The surface this nanobody covers combines a short loop, the helix that follows it, an exposed strand and a second helix. It belongs to a PTS EIIB type-3 domain-containing protein from Weissella kandleri. All structures and outcomes here come from computation, not experiment.

Target sequence: MADQRVMLVGVPGLSTTLFMEDLKSTAKQQGHFYEISIVSTDQLADALSDVQPEVVLALPMVAYQWDTINQVLDQHDLPGALLDMHEFGNIQQEKLVNLIENLTA

Starting nanobody: QVQLQESGGGLVQAGGSLRLSCAASGTTLRLENSGWYRQAPGKEREFVAAIDSDDSTNYADSVKGRFTISRDNAKNTVYLQMNSLKPEDTAVYYCAVLIPGRRPGVFYPYWGQGTQVTVSS

Co-folded model of the target and the binder:
């Protein structure tokens, strides 16, 4: 049973699948049960109506679309953040779980 | 519930071959992005091979020319043909997939339990 629905905005692929699993595992070690999904930028607005995540994180590969992404999040009154390459590539997943929990607090 | 089952691992001598299979059950939806990771004792999990929804493939440099990934969409099964195996290929091999949810364009990750491959000298 998930206690947080986390939606990523990026490019679905196997590398993002590893990131998603690592985040889910790190959260579980801290007592948080995340359901994590991924969507592309152009599908975000439609997806928010159905999935209803509590927080949205944009991955670095879509940083150039952040203004568009953030406008959609503001329209849905959802918290979010843009992750940098350090947060995505050289992962201190405990810091990322803390960010998620602070954003949804 | 979606479940992934890996099979085809085992013990093989260097120079030999194995074919791994990863079958998805509990879903009627296509496997969108599929691939294999491996983890050797004392090492981090590393990428091996991937096949995208358009059937394009990518391989880690260490396995190029020796491993081939393929997919059978009718059976929701992904394969890894491993030829010219080396002791360095010894690892637990994990299947990983993205599967669409109820909303098209939203994807969720699934991982198998892993299958042991041991390559002896």
């Amino acid at each position: 049973m998930a206690d947080q629905r986390v939606m990523l905005v990026g490019v679905p692929g196997l590398s993002t699948t590893l990131f998603m699993e690592d985040l889910k595992s790190t959260a579980k070690q801290q007592g948080h049960f995340y359901e994590i999904s991924i969507v592309s930028t152009d599908q975000l607005a439609d997806a928010l109506s159905d999935v209803q995540p509590e927080v949205v994180l944009a991955l670095p590969m879509v940083a150039y679309q952040w203004d568009t992404i953030n406008q959609v999040l503001d329209q849905h009154d959802l918290p979010g953040a843009l992750l940098d390459m350090h947060e995505f590539g050289n992962i201190q997943q405990e810091k990322l779980v803390n960010l998620i929990e602070n954003l949804t607090a | 519930q979606v479940q992934l089952q890996e099979s085809g691992g085992g013990l093989v001598q260097a120079g030999g071959s194995l074919r791994l299979s990863c079958a998805a059950s509990g879903t009627t939806l296509r496997l969108e992005n599929s691939g294999w990771y491996r983890q050797a004792p004392g090492k981090e999990r590393e990428f091996v091979a991937a096949i995208d929804s358009d059937d394009s493939t990518n391989y880690a440099d260490s396995v190029k020319g020796r491993f081939t990934i393929s997919r059978d969409n009718a059976k929701n099964t992904v394969y890894l043909q491993m030829n010219s195996l080396k002791p360095e290929d010894t690892a637990v091999y994990y299947c990983a997939v993205l599967i669409p949810g109820r909303r098209p364009g939203v994807f969720y990750p699934y991982w198998g339990q892993g299958t042991q491959v041991t390559v002896s000298s």

Numbering runs sequentially along each chain, with no antibody scheme. The binder's framework residues Tyr37, Phe47 and Trp111 lie against the target's first helix, around Leu14, Thr17 and Leu18. Its CDR3 reaches across the loop at Pro12 and Gly13, the strand from Glu35 to Val39, and the second helix around Ala47 and Asp50. Each mutant is built on the best design so far, the parent, and compared with it.

## P104G and F107L

Next to the parent, the P104G/F107L mutant is predicted to bind far worse. The binder's Phe107 rests on target Pro12 and makes a backbone hydrogen bond with Ile38, while Pro104 only grazes Gln43. The mutant cannot be placed reliably. Losing the aromatic ring or loosening the loop with glycine could each be responsible.

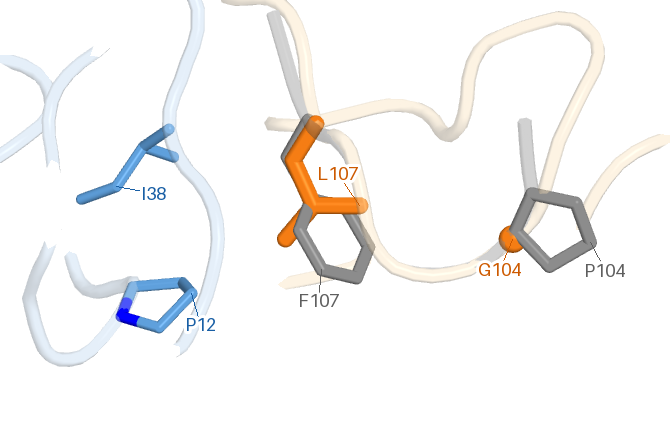
F107L and P104G near Pro12 and Ile38, with old side chains gray, new ones orange and target residues blue. Throughout, dashed lines are the polar contacts of just the one model drawn; the text follows the consensus of the predictions, so the two can differ.

## Y108T and P109Y

The Y108T/P109Y mutant is predicted to lower affinity sharply. In the parent, Tyr108 lies along the target strand at Glu35, Ile36 and Ser37, and Pro109 sits against Thr17 and Met20. No dependable pose remains, perhaps because threonine covers too little of the strand or because tyrosine crowds the helix.

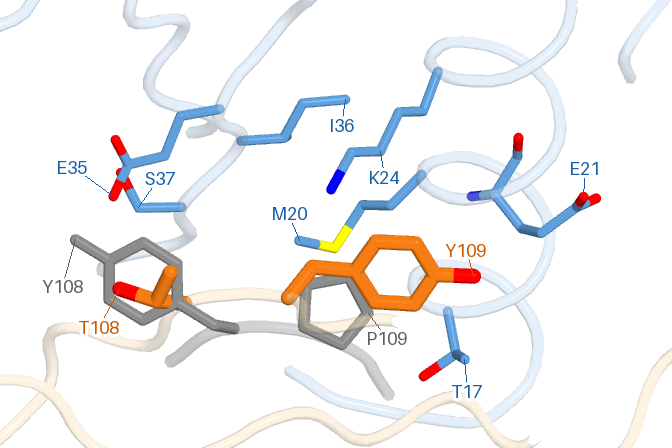
P109Y and Y108T, with target residues including Thr17, Met20 and Glu35 to Ser37.

## G35R and P104S

Together, G35R and P104S greatly destabilize the modelled complex. The binder's Gly35, in CDR1, just brushes target Leu14, and Pro104 just brushes Gln43. A long, charged arginine may fit poorly beside that leucine, but the mutant's position is too uncertain to tell.

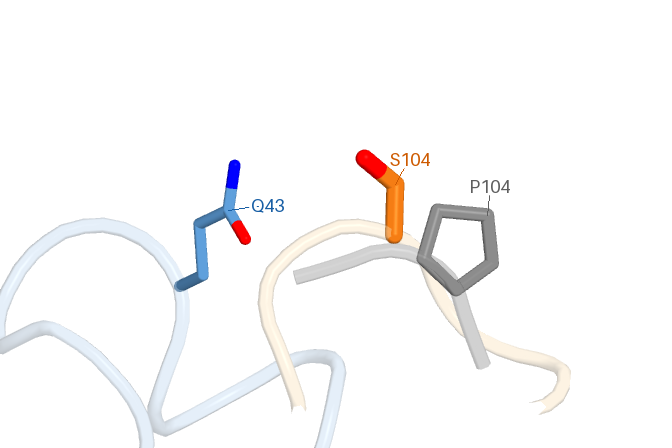
P104S beside target Gln43.

## G35A and F107K

With G35A and F107K, predicted affinity goes far down. Alanine adds a methyl group near target Leu14, and lysine puts a flexible, charged chain where the binder's ring meets Pro12. Aromatic rings stack well on proline, so lysine seems a poor substitute, though no clear binding mode emerges to separate the two changes.

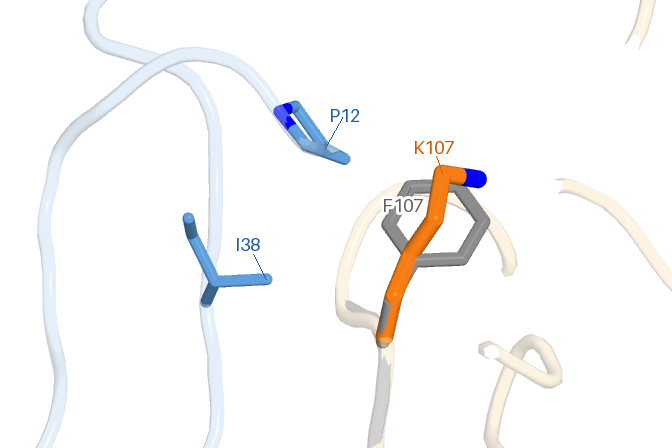
F107K with target Pro12 and Ile38.

## R103K and V106W

Against the parent, R103K with V106W is predicted to make a much poorer binder. The binder's Arg103 forms a salt bridge with target Asp50 and leans on Asp46 and Ala47, while Val106 nestles against Ala47 and Val51. The mutant finds no settled position. Lysine keeps the charge, so tryptophan's bulk is the likelier suspect.

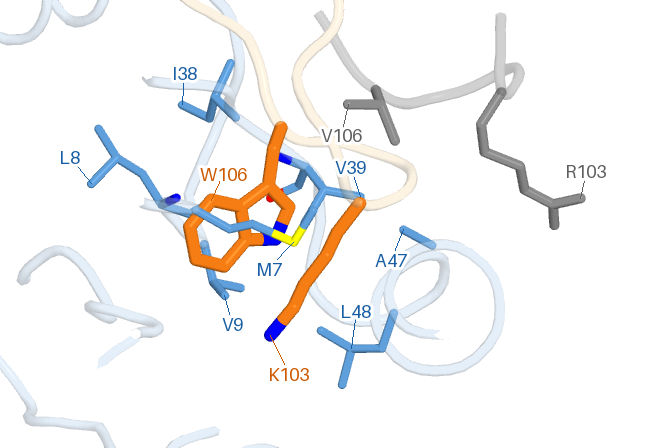
V106W and R103K laid onto the parent's pose, near target residues including Ile38, Val39 and Ala47.

## D54G and R103G

The binder bearing D54G and R103G is expected to stick better than the parent. Glycine at 103 gives up the salt bridge, but the binder's Arg102 now hydrogen-bonds to the backbone of target Asp50 and touches Val51, and Pro104 meets Asp46. A few contacts elsewhere lapse, including Val106 with Val51.

Removing the long side chain may let CDR3 settle differently. Position 54, in CDR2, makes no lasting contact, though an indirect effect is possible. Both changes carry forward.

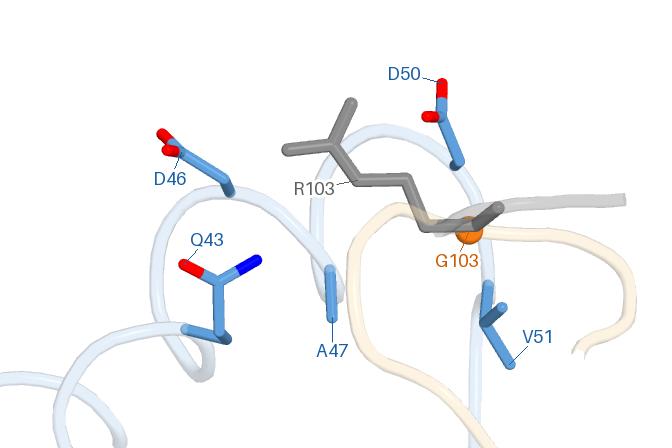
R103G facing target Asp46, Ala47, Asp50 and Val51.

## Y108N

Compared with the new parent, Y108N binds far worse in the prediction. Tyrosine's broad ring covers target Glu35 and Ser37, and with the smaller, polar asparagine the binder has no convincing pose. This change comes alone, so it shows directly that position 108 matters, probably for its coverage of the strand.

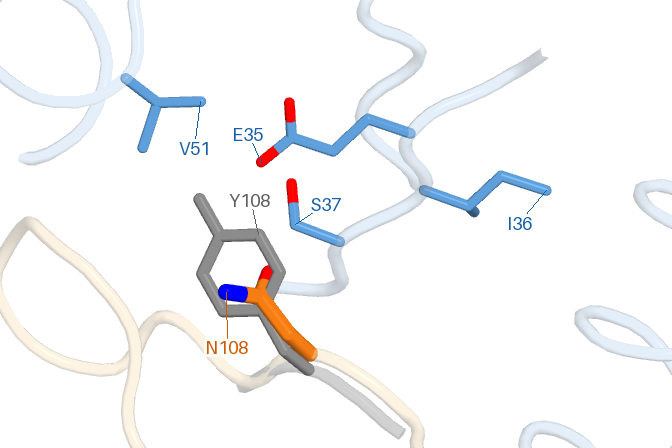
Y108N beside target Glu35, Ile36 and Ser37.

## P104T

P104T is predicted to enhance affinity. The parent's proline lies against target Asp46, Ala47 and Asp50 but cannot donate a hydrogen bond. Threonine keeps the Asp46 contact and hydrogen-bonds to Asp50, its newly available backbone NH offering a donor alongside its hydroxyl.

That chemistry suits an acidic patch and may explain the gain. The binder's Trp111 also picks up a hydrogen bond to the backbone of target Thr17. This mutant becomes the parent.

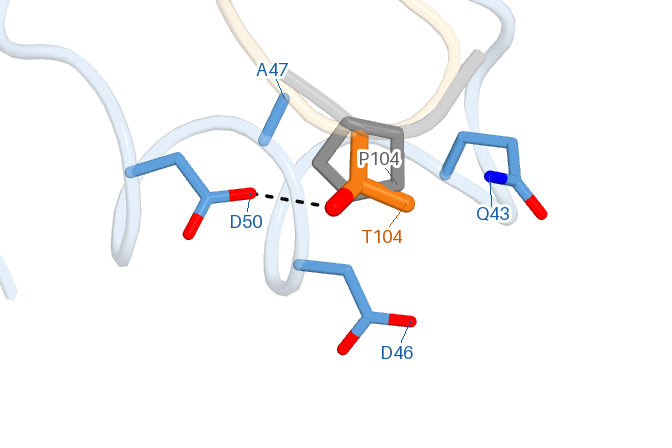
P104T with target Gln43, Asp46, Ala47 and Asp50.

## G103L and F107Y

G103L with F107Y strongly destabilizes the computed complex. Tyr107 keeps phenylalanine's contacts with target Pro12 and Ile38, and Leu103 adds packing on Asp46, Ala47 and Asp50. However, the binder's Thr104 loses its Asp46 contact and its backbone bond to Asp50, and Arg102 leaves Val51.

A greasy side chain between acidic residues may disturb the loop, although tyrosine's extra hydroxyl could also carry a cost.

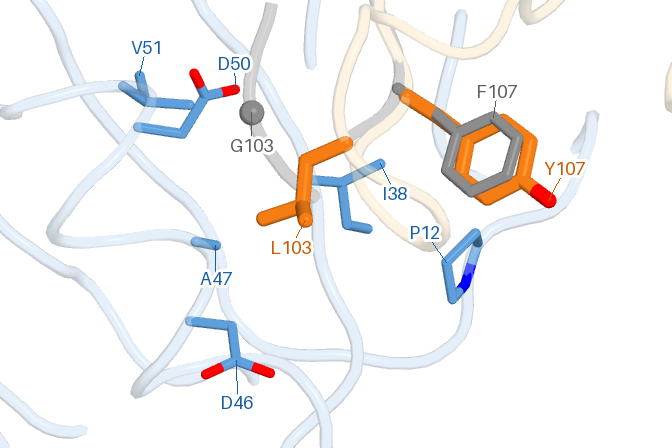
F107Y and G103L with target Pro12, Ile38, Asp46, Ala47 and Asp50.

## R30S and P109A

For R30S with P109A, predicted affinity goes up. Ala109 touches target Thr17 and Met20 just as proline does, and position 30, in CDR1, stays out of steady contact. The binder's Tyr108 gains a hydrogen bond to Glu35 and packing on Ile36, and Val106 returns to Val51, while Thr104 loses its hold on Asp46 and Asp50.

Freeing the backbone at 109 may seat Tyr108 better, but neither change is tested alone. Both pass into the parent.

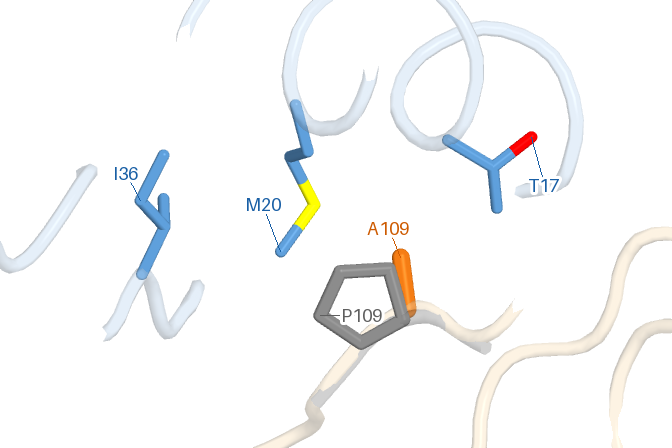
P109A with target Thr17, Met20 and Ile36.

## N33T and T104S

The N33T/T104S mutant is predicted to be a poorer binder than the parent. Asn33, in CDR1, sits against target Gly13, whereas threonine only skims Leu14. The binder's Tyr37 loses packing on Leu14, and Leu98 and Ala109 lose Thr17, despite new contacts to Leu18 and Val39. Position 104 stays peripheral, which points toward position 33.

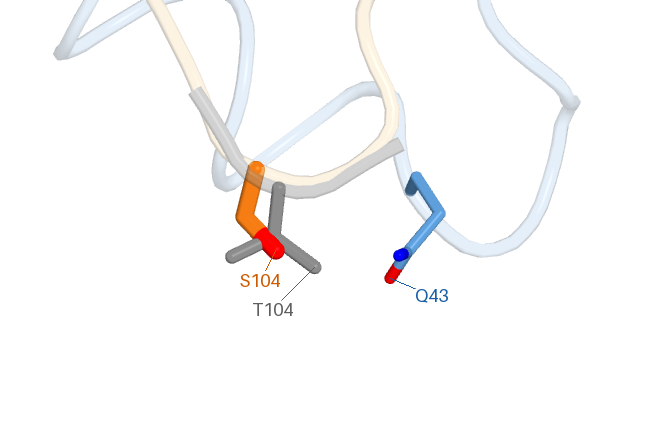
T104S near target Gln43.

## E32D and T104S

The binder with E32D and T104S is expected to stick about as well as the parent. Neither acidic side chain at 32 holds on to the target, and serine at 104 skirts target Gln43 and Asp50 as threonine does. Threonine's methyl group appears dispensable, and the parent stays.

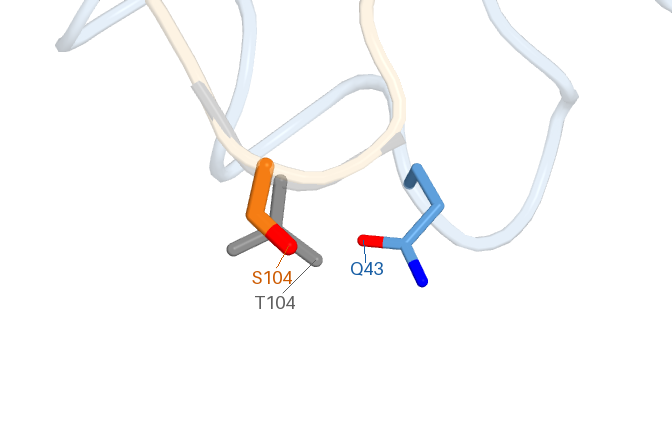
T104S alongside target Gln43.

## G103A and Y108N

Beside the parent, G103A with Y108N is predicted to bind far worse. The binder's Gly103 hardly meets target Asp50, but Tyr108 both covers the strand and hydrogen-bonds to Glu35. The mutant has no trustworthy placement. Y108N does the same by itself in an earlier parent, so this says little about alanine.

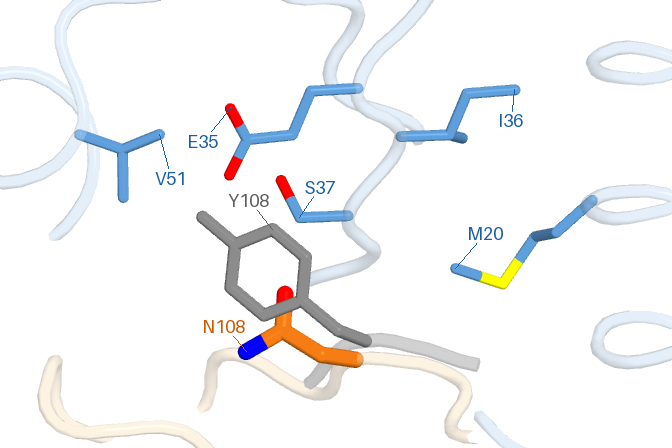
Y108N with target Met20, Glu35, Ile36 and Ser37.

## D55G and I99V

The D55G/I99V mutant roughly preserves predicted affinity. Neither position 55 in CDR2 nor position 99 in CDR3 makes steady contact with the target, before or after. Dropping a charge and trimming a methyl group there seem to matter little, and neither change is kept.

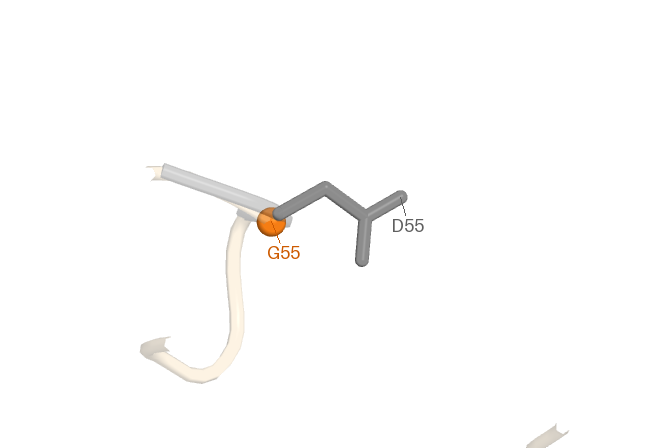
D55G, with no target residue close enough to draw.

## D55G and T104S

D55G with T104S leaves the modelled complex about as stable as before. Position 55 again stays clear, while the binder's Ser104 forms a hydrogen bond to target Gln43, which threonine only brushes. Such a bond at the rim may merely replace one with water. The parent is unchanged.

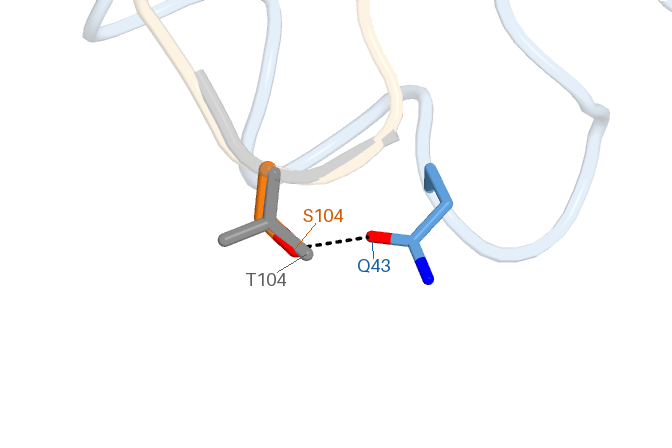
T104S and the nearby target Gln43.

## F107G and Y108D

With F107G and Y108D, computed affinity drops steeply. The binder loses the ring on target Pro12 and the ring along the strand, and no reliable pose survives. Glycine may also loosen the backbone that pairs with Ile38, while aspartate brings a negative charge toward Glu35.

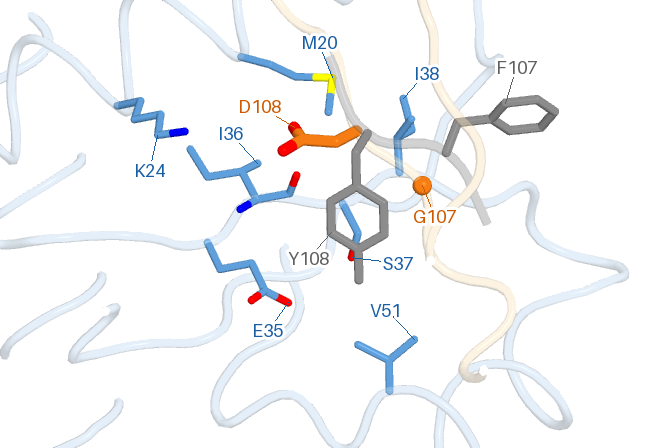
Y108D and F107G laid onto the parent's pose, near target residues including Glu35 to Ile38.

## G103S and T104S

G103S with T104S is predicted to leave binding essentially unchanged. Ser103 touches and hydrogen-bonds to target Asp50, which glycine scarcely reaches, and Ser104 stays marginal. The binder's Arg45 gains a salt bridge with Asp22, but Tyr108 loses its bond to Glu35. These shifts may cancel out, and the parent stays.

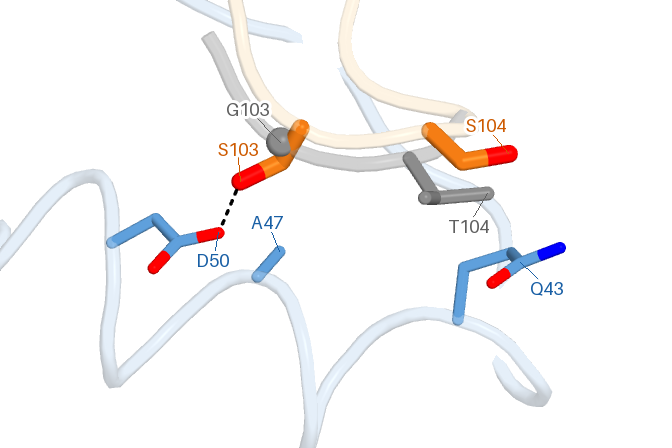
G103S and T104S with target Gln43, Ala47 and Asp50.

## Y108N and A109K

The binder bearing Y108N and A109K is expected to stick far less well than the parent. Asparagine again removes the ring from the target strand, and lysine replaces a compact alanine against Thr17 and Met20. The pose becomes uncertain. Lysine may crowd the helix, but Y108N could account for the whole loss.

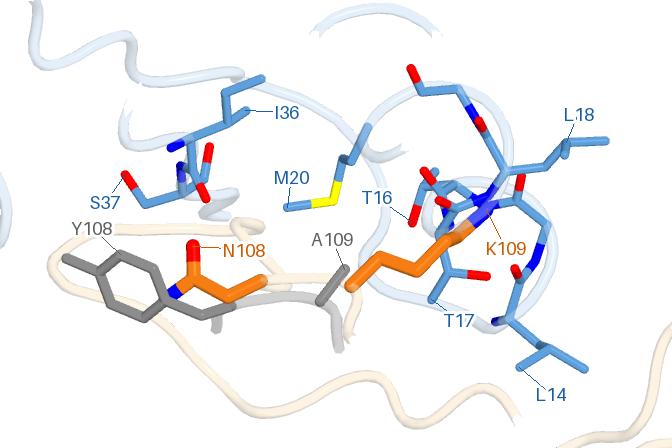
Y108N and A109K laid onto the parent's pose, near target residues including Thr17, Met20, Ile36 and Ser37.

## N33T

Next to the parent, N33T is predicted to bind worse. The contact with target Gly13 gives way to a faint one with Leu14. The binder's Tyr37 loses both its packing on Leu14 and its hydrogen bond to that backbone, and Tyr108 loses its bond to Glu35. New contacts, including a salt bridge from binder Arg45 to target Glu21, do not compensate.

Branched threonine may sit less well against the loop and shift the binder. It probably explains the N33T/T104S result too.

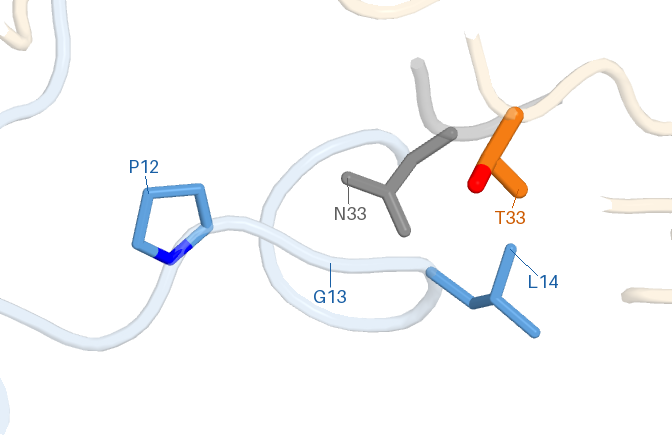
N33T with target Pro12, Gly13 and Leu14.

## The best design

The best design carries R30S, D54G, R103G, P104T and P109A. It has a confidently modelled interface and is predicted to bind far better than the start.

Final nanobody: QVQLQESGGGLVQAGGSLRLSCAASGTTLSLENSGWYRQAPGKEREFVAAIDSGDSTNYADSVKGRFTISRDNAKNTVYLQMNSLKPEDTAVYYCAVLIPGRGTGVFYAYWGQGTQVTVSS

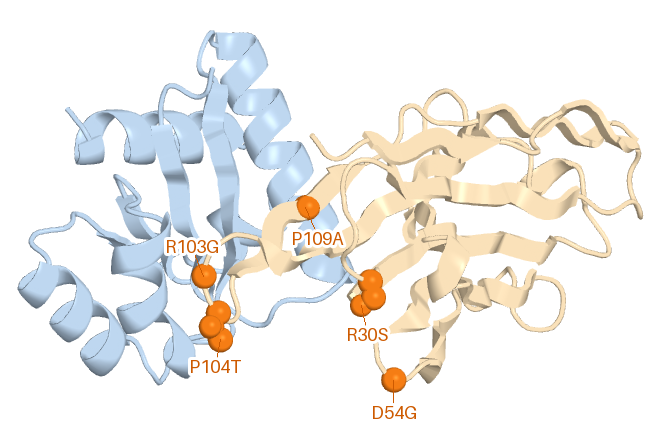
The whole final complex, with the target pale blue, the binder pale orange and side chains that differ from the start as orange spheres.

## What this target wants

The predictions favor a CDR3 that lays aromatic rings across the target's loop and strand. The binder's Tyr108 is the best-supported requirement, covering Glu35 to Ser37 and hydrogen-bonding to Glu35. Phe107 rests on Pro12 and pairs its backbone with Ile38. Every mutant that replaces it fares far worse, though always with a second change.

Around the target's Gly13 and first helix, the predictions favor asparagine over threonine at binder position 33, with Tyr37, Phe47, Ala50, Leu98 and Trp111 supplying a largely hydrophobic surface. Compact side chains suit the neighboring sites: alanine at 109 and valine at 106.

Near the target's Asp50, the favored binder has glycine or serine at 103 and threonine or serine at 104, with Arg102 bonding to the target backbone. The starting salt bridge is dispensable. The predictions argue against shrinking Tyr108 and, less directly, against enlarging Gly35, adding bulk at 106 or 109, or placing a large hydrophobic residue at 103.